# Mutations in a minibinder against bacterial CheD

The target is a bacterial protein annotated as a probable chemoreceptor glutamine deamidase, CheD. The binding site covers two of its helices and the loops that follow them. The starting design is a 92-residue minibinder with a helical body and an acidic tail.

Target: MNRIVIGVADLKISSNIEDMLITYALGSCIAVAVYDPVVKVGGLLHFMLPDSKLDLNKAKAAPAMFADTGIPLLFKSCYRLGAKKRRMIVKVAGGASSTDNSNYFRVGQKNITALRKIFWKNNVLIDGEDTGGGHNRTVSLDIFSGKVVVKNSSGVWKEL

Starting design: SEEEESKRLARRLLRLLKRRGMSDENLRKLRKKFRGRRARRRLLRLLRSQGSLDKAADIMMEIAEDVDPDEDDDDEYDISDEDDEDDVDDDD

Co-folded model of the target and the binder:
């Protein structure tokens, strides 16, 4: 099993059944895991901010940083490997509010709202969700099975 | 029919949002948006996924401030694939 780490403001796609995609330390950030079980293509995105209009130059350089640029990139990248939108299983986690005391008050909730608007506009259903609250999360996607696991800061594991 | 069901659900949702205190401006924006068949189909999908009108209303209260009634559904948030692009062109 190959562990592929996705950093903050980044995404990775895989069609290798030996891969496990994993991202750590989700506070107010969101992990979006997508998977086509027919072709066994999956992707994991770790976005930080809801809206590319907050910094258009960063959106061009690092589109995975924002929900509105990162989510389309995640799906389109999976399509290039043969995934189909109608088969995509979508699971999301993150968006904690208690760890985010920056000048961008309630970034966690704003990330959740942006996520919901984007999926609503695109007729995408969320198949599993662990969002909000006050705990940091780790999220993994196993490419062989499509299994998405969330570990909270207390060490409890949950499959989505 | 699905179109008649979607129109009926949109009216019910708008009444529920009004009772929950959504502003008249946001209700007008959503009413204008729901004249479109595509937006009504999204509403049906949302209701089917959430299992209740009340849960759908919670989501709509959350996102209503970002609704632009004049905005084209093919904005920069596009995650369509080739199958969706065919469906999008037939809307109206």
């Amino acid at each position: 099993m190959n562990r592929i780490v996705i950093g903050v403001a980044d995404l990775k796609i895989s069609s290798n059944i030996e891969d496990m995609l994993i991202t750590y330390a989700l506070g107010s950030c969101i992990a979006v895991a997508v998977y086509d079980p027919v072709v066994k293509v999956g992707g994991l995105l770790h976005f930080m901010l809801p809206d590319s209009k907050l910094d258009l130059n960063k959106a061009k350089a690092a589109p995975a940083m924002f929900a509105d640029t990162g989510i389309p990139l995640l799906f389109k990248s999976c399509y290039r490997l043969g995934a189909k939108k109608r088969r995509m299983i979508v699971k999301v986690a993150g968006g904690a509010s208690s760890t985010d005391n920056s000048n961008y008050f309630r970034v966690g909730q704003k990330n959740i709202t942006a996520l919901r608007k984007i999926f609503w506009k695109n007729n995408v259903l969320i198949d599993g969700e662990d969002t909000g609250g006050g705990h940091n999360r780790t999220v993994s996607l196993d490419i062989f099975s499509g299994k998405v696991v969330v570990k909270n800061s207390s060490g409890v594991w949950k499959e989505l | 029919s699905e179109e008649e069901e979607s129109k009926r659900l949109a009216r019910r949702l708008l009444r529920l949002l009004k009772r929950r205190g959504m502003s008249d401006e946001n209700l007008r924006k959503l009413r204008k948006k729901f004249r479109g068949r595509r937006a009504r189909r999204r509403l049906l999908r949302l209701l089917r996924s959430q299992g209740s009108l009340d849960k759908a209303a919670d989501i709509m209260m959350e996102i209503a401030e970002d609704v632009d009634p004049d905005e084209d559904d093919d904005d920069e948030y596009d995650i369509s694939d080739e199958d969706d692009e065919d469906d999008v062109d037939d809307d109206d």

All structures and binding effects here are computed rather than measured, and may be mistaken. Every mutation is in the binder, and each variant is compared with the working design, the best one up to that point.

## Tyrosine 77 to phenylalanine, isoleucine 79 to glutamate

This pair is predicted to leave binding essentially unchanged. Binder Ile79 originally fills a hydrophobic pocket lined by target Ile71, Pro72, Phe75, Phe119 and Val124. Glu79 makes no lasting contact, but the pose shifts and Phe77 enters the pocket, which probably compensates. The starting design is kept.

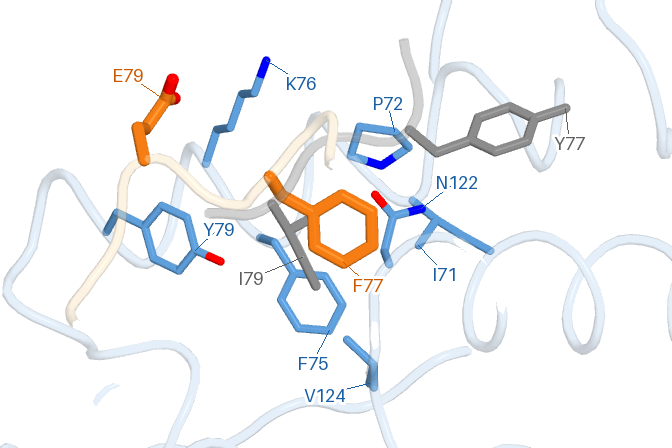
Tyrosine 77 to phenylalanine and isoleucine 79 to glutamate near target Ile71, Phe75 and Val124, with old side chains gray and overlaid on the new pose, new ones orange and target residues blue. Only one of the repeated predictions is pictured each time, with dashes for its possible hydrogen bonds; the text goes by what most predictions agree on, which may be fewer bonds.

## Leucine 47 to alanine, serine 49 to histidine, tyrosine 77 to phenylalanine

These mutations are expected to enhance affinity, and the variant becomes the working design. His49 keeps the serine's contact with target Leu125, reaches Asp127 and hydrogen-bonds to the Ile126 backbone. Phe77 stays beside target Asp68 and Ile118, while position 47 has no steady contact in either form. The histidine's longer reach may help, though its effect is not isolated.

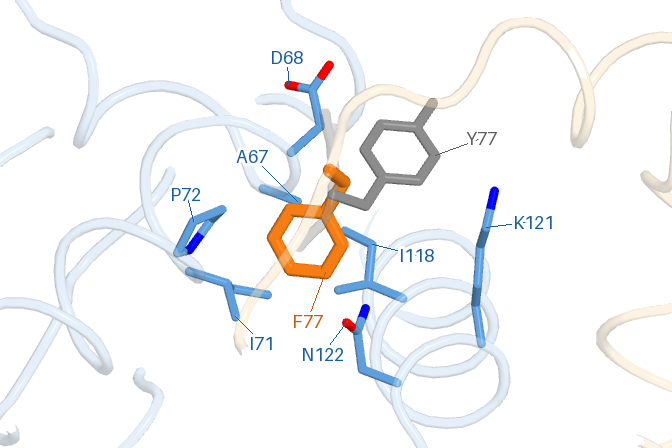
Tyrosine 77 to phenylalanine, with target Asp68, Ile118 and Asn122.

## Alanine 39 to asparagine

The predicted effect is neutral. Both side chains only graze target Trp120, so the added amide apparently finds little to do. The alanine stays.

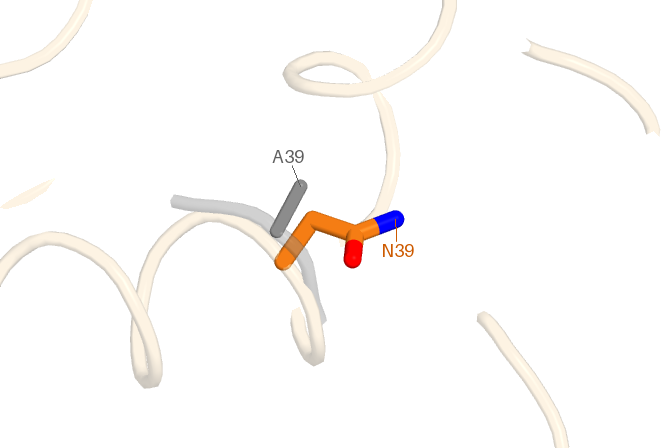
Alanine 39 to asparagine, with no target residue near enough to draw.

## Leucine 43 to valine, serine 80 to phenylalanine

This variant is computed to be unfavorable and is dropped. Position 43 remains at the fringe of target Trp120. Phe80 enters the hydrophobic pocket, which the serine did not reach, but the pose shifts: binder Phe34 loses target Trp120, and binder Arg42 loses target Asn123. Filling a pocket already served by binder Ile79 may gain too little to offset this.

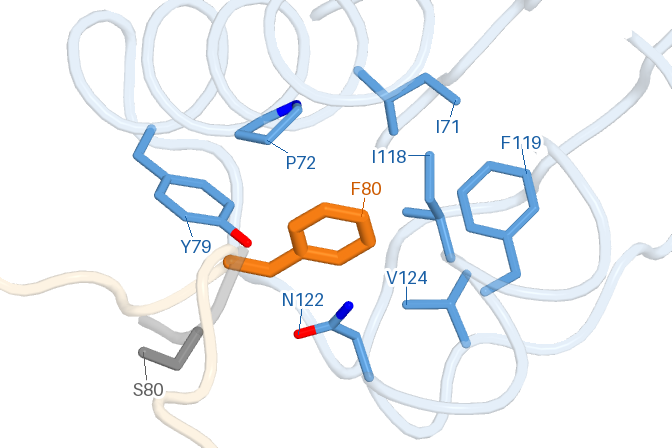
Serine 80 to phenylalanine, with target Ile71, Phe119 and Val124.

## Aspartate 66 to leucine, valine 67 to leucine

Together these are predicted to strengthen binding, and both are carried forward. Leu66 lies against target Lys117 as the aspartate did, and may suit the hydrocarbon stem of that lysine. Leu67 lightly touches target Lys117, Trp120 and Lys121, where valine had no steady contact. Binder Asp78 also regains a salt bridge to target Lys76, although binder His49 loses its bond to the target backbone.

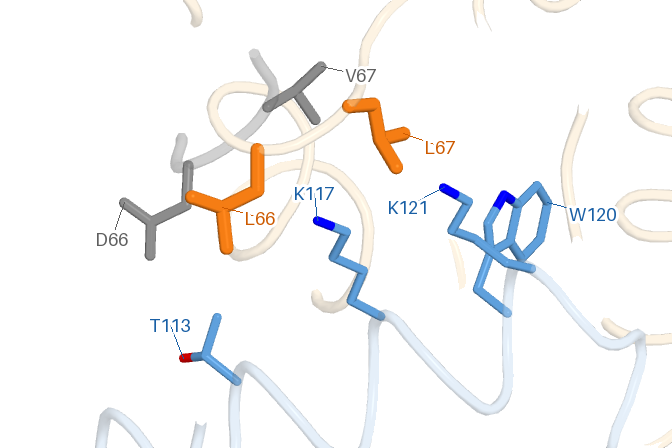
Aspartate 66 to leucine and valine 67 to leucine, old overlaid on new, with target Lys117, Trp120 and Lys121.

## Leucine 66 to alanine, phenylalanine 77 to methionine

No appreciable change in affinity is expected, and the working design stands. Ala66 still meets target Lys117 and adds a backbone hydrogen bond to it. Met77 gives up the ring's contacts with target Asp68, Ile118 and Lys121 and only brushes Asn122. Neither large side chain seems essential in this arrangement.

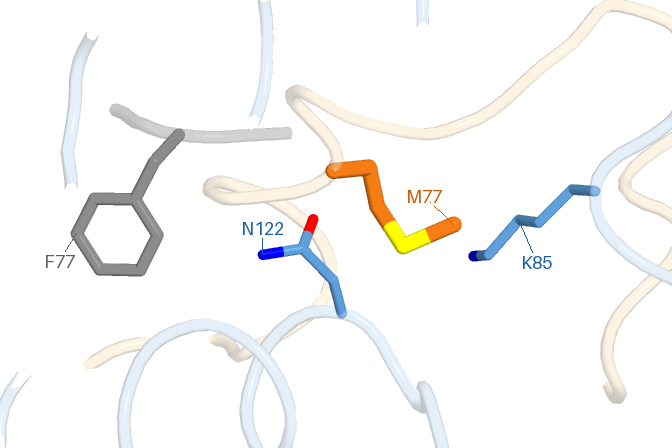
Phenylalanine 77 to methionine, old overlaid on new, with target Lys85 and Asn122.

## Lysine 33 to isoleucine

The predicted effect is positive, and Ile33 joins the working design. Neither residue, on the binder's second helix, holds a contact with the target, so the interface does not explain the gain.

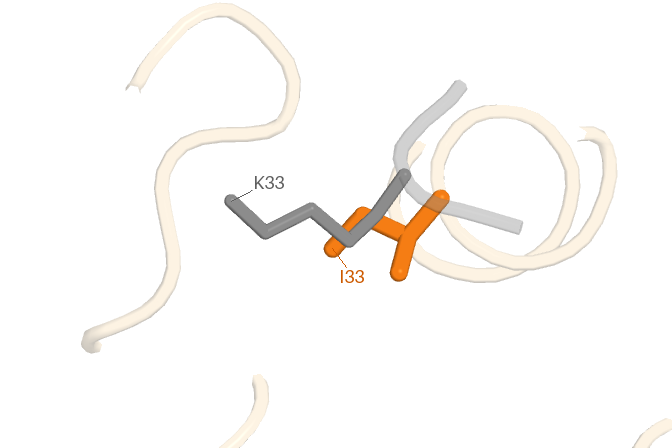
Lysine 33 to isoleucine, with no target residue within drawing range.

## Methionine 60 to alanine, isoleucine 79 to valine

This combination is predicted to weaken binding greatly and is discarded. Ala60 loses most of the methionine's contact with target Trp120, from which binder Arg42 also parts. Val79 leaves the pocket and touches only target Tyr79. Two hydrophobic patches are thus depleted at once, a likely cause, though their shares cannot be separated.

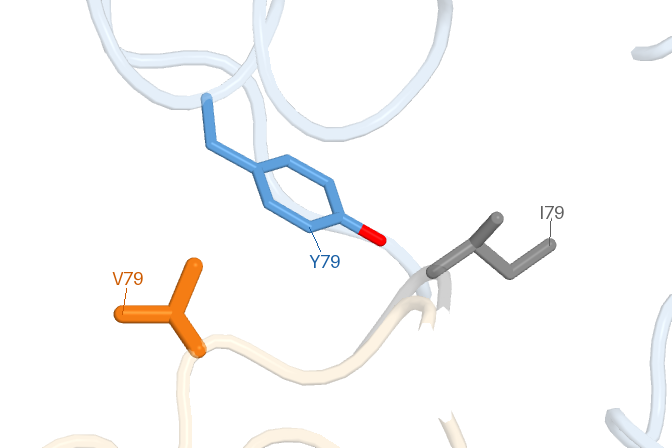
Isoleucine 79 to valine, old overlaid on new, with target Tyr79.

## Glutamine 50 to glutamate, glutamate 62 to methionine, isoleucine 79 to glutamate

The three are computed to be favorable and enter the working design. Position 50 still barely reaches target Ile126. Met62 trades hydrogen bonds and a salt bridge to target Arg116 for packing against Ile112, Thr113 and Arg116. Glu79 moves from the pocket to target Tyr79, Lys84 and Lys85, hydrogen-bonding to the Lys85 backbone in a basic region suited to an acid. Binder Phe77 takes over the pocket.

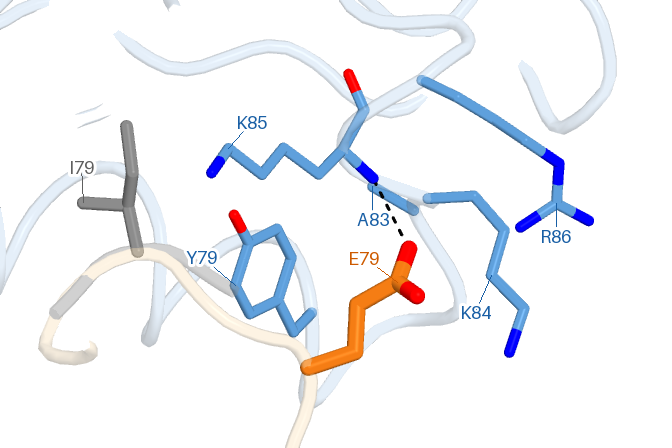
Isoleucine 79 to glutamate, old overlaid on new, with target Tyr79, Lys84 and Lys85.

## Alanine 39 to tyrosine, isoleucine 59 to methionine, isoleucine 63 to proline

A large reduction in affinity is expected, and the variant is rejected. It yields no reliable pose, so its contacts are unknown. Previously, Ala39 skimmed target Trp120, Ile59 met Arg116, and Ile63 lay against Arg116, Lys117 and Trp120. Proline cannot donate a backbone hydrogen bond and may disrupt the binder's fourth helix, though the other mutations could contribute.

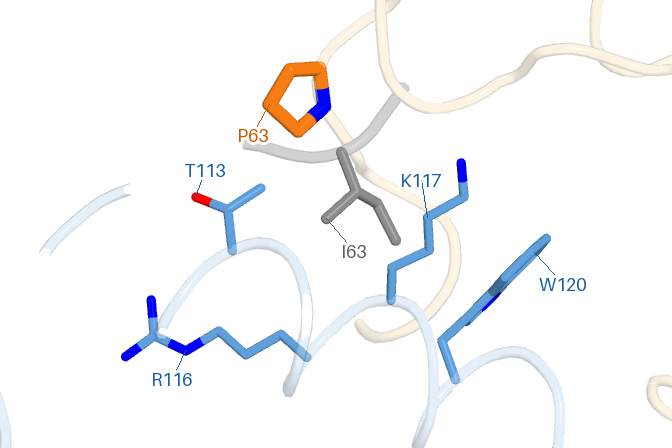
Isoleucine 63 to proline, with target Arg116, Lys117 and Trp120.

## Arginine 42 to isoleucine, leucine 43 to phenylalanine, aspartate 73 to glutamine

The predicted effect is negative, so none is retained. Ile42 still contacts target Trp120 and Asn123 but lacks the arginine's hydrogen bond to the Lys121 backbone, which binder Arg38 now supplies. Phe43 gains contact with target Trp120, and position 73 stays marginal to target Lys121. Binder His49 swaps its bond to target Asp127 for one to the Ile126 backbone. These exchanges reveal no clear cause.

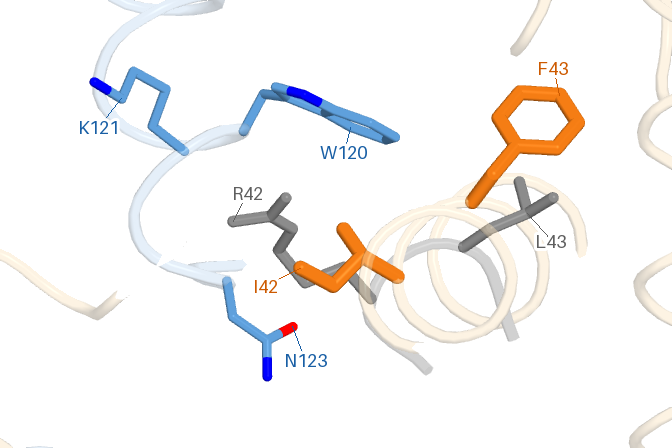
Arginine 42 to isoleucine and leucine 43 to phenylalanine, with target Trp120, Lys121 and Asn123.

## Glutamate 79 to isoleucine

This reversion is computed to be neutral, and Glu79 remains. Ile79 leaves target Lys84 and Lys85 and reclaims the pocket, while binder Phe77 withdraws toward target Asp68. The two arrangements appear interchangeable, suggesting that the earlier gain accompanying Glu79 owes more to the mutations at positions 50 or 62.

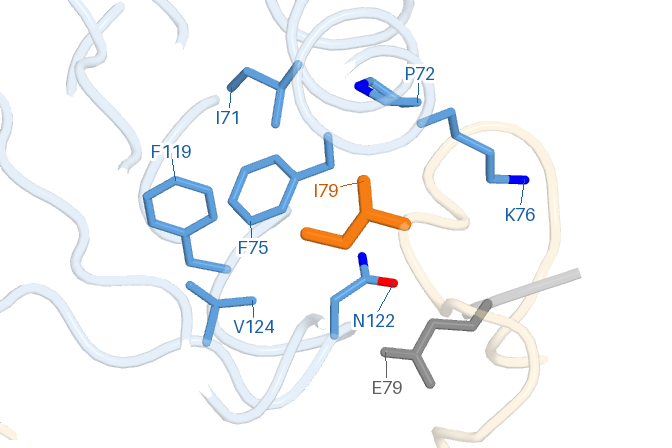
Glutamate 79 to isoleucine, old overlaid on new, with target Ile71, Phe75 and Phe119.

## Arginine 42 to phenylalanine

Predicted binding stays about the same, and the arginine is kept. Phe42 retains target Trp120 and Asn123 and extends to Val124 and Leu125. Binder Arg38 again takes over the bond to the target's Lys121 backbone, while binder Arg45 loses one to target Asn123. Broader packing plausibly balances the polar losses.

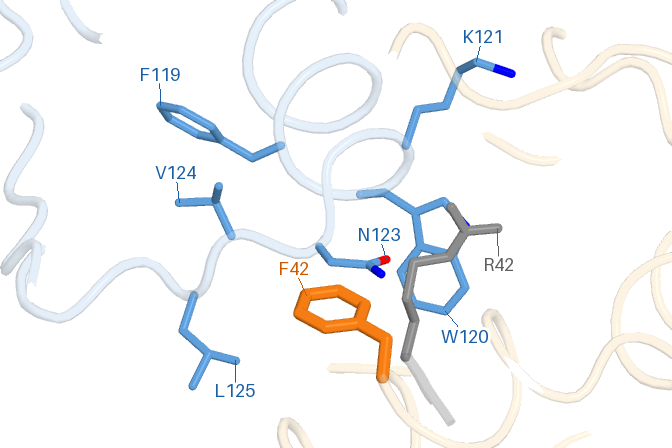
Arginine 42 to phenylalanine, with target Trp120, Asn123, Val124 and Leu125.

## Phenylalanine 34 to leucine, leucine 46 to lysine

This pair is computed to be strongly unfavorable and is set aside. Leu34 loses the ring's contact with target Trp120, and binder Leu67 also comes off that residue. Lys46 still touches target Leu125 but brings a charge to a hydrophobic surface. Either change could account for the loss.

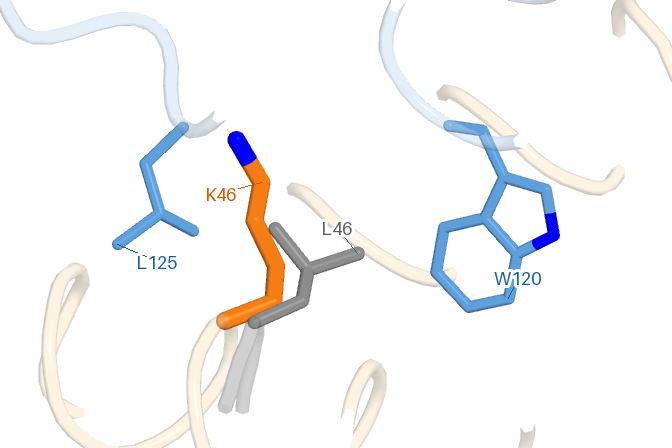
Leucine 46 to lysine, with target Trp120 and Leu125.

## Arginine 42 to proline, lysine 55 to alanine, glutamate 76 to proline

Binding is predicted to weaken sharply, and the working design is unchanged. Ala55 removes a like-charge approach to target Arg116, and Pro76 stays on target Pro72 while adding a backbone hydrogen bond to Lys76. Pro42 keeps target Trp120 and Asn123 but loses the bond to the Lys121 backbone. Along the same helix, binder Arg45 and His49 lose hydrogen bonds to target Asn123 and Asp127, so distortion by Pro42 is a plausible cause.

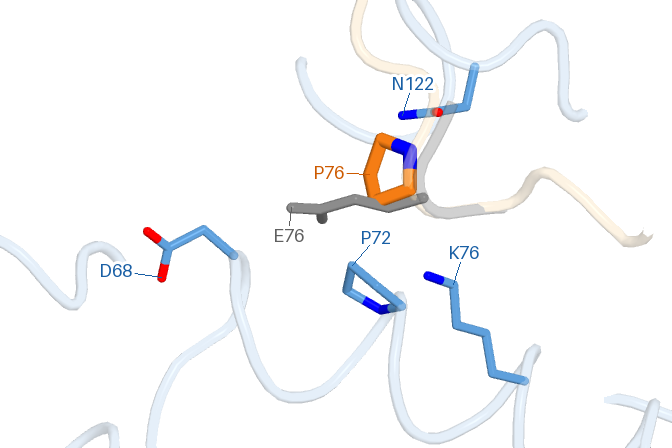
Glutamate 76 to proline, with target Asp68, Pro72 and Lys76.

## The final design and what the target favors

The best design is the variant that introduced Glu50, Met62 and Glu79, and it also carries Ile33, Ala47, His49, Leu66, Leu67 and Phe77. Its modelled interface is confident, and it is predicted to bind far more strongly than the starting design.

Final design: SEEEESKRLARRLLRLLKRRGMSDENLRKLRKIFRGRRARRRLLRLARHEGSLDKAADIMMMIAELLDPDEDDDDEFDESDEDDEDDVDDDD

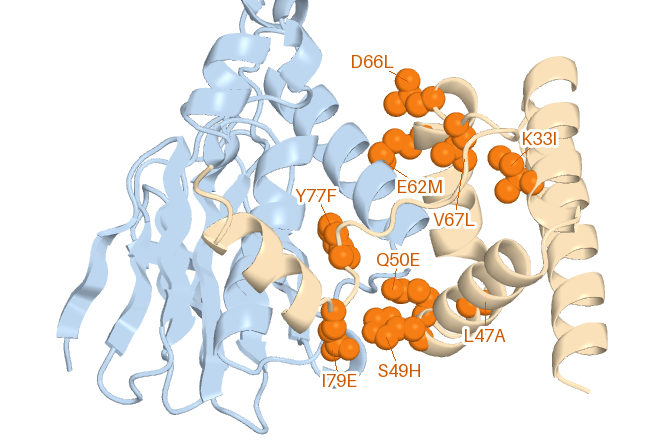
The final complex, with the target pale blue, the binder pale orange and side chains that differ from the start as orange spheres.

The predictions favor covering two hydrophobic features. Target Trp120 is surrounded by binder Phe34, Met60, Ile63 and Leu67, along with arginine or phenylalanine at position 42. The pocket around target Ile71, Phe75 and Phe119 takes one large nonpolar side chain, either binder Phe77 or Ile79. With Phe77 inside, binder Glu79 can sit by target Lys84 and Lys85.

Around these features, the favored design places nonpolar residues at positions 59, 62 and 66 along target Arg116 and Lys117, and Leu46 on target Leu125. Binder Arg45 and His49 hydrogen-bond to target Asn123 and Asp127, and binder Glu71 pairs with target Lys121.

The predictions argue against prolines in the contacting helices, smaller residues at positions 34 and 60, a charge at position 46 and a competing aromatic at position 80. Each of these cautions rests on variants with several mutations, so the individual blame remains an inference.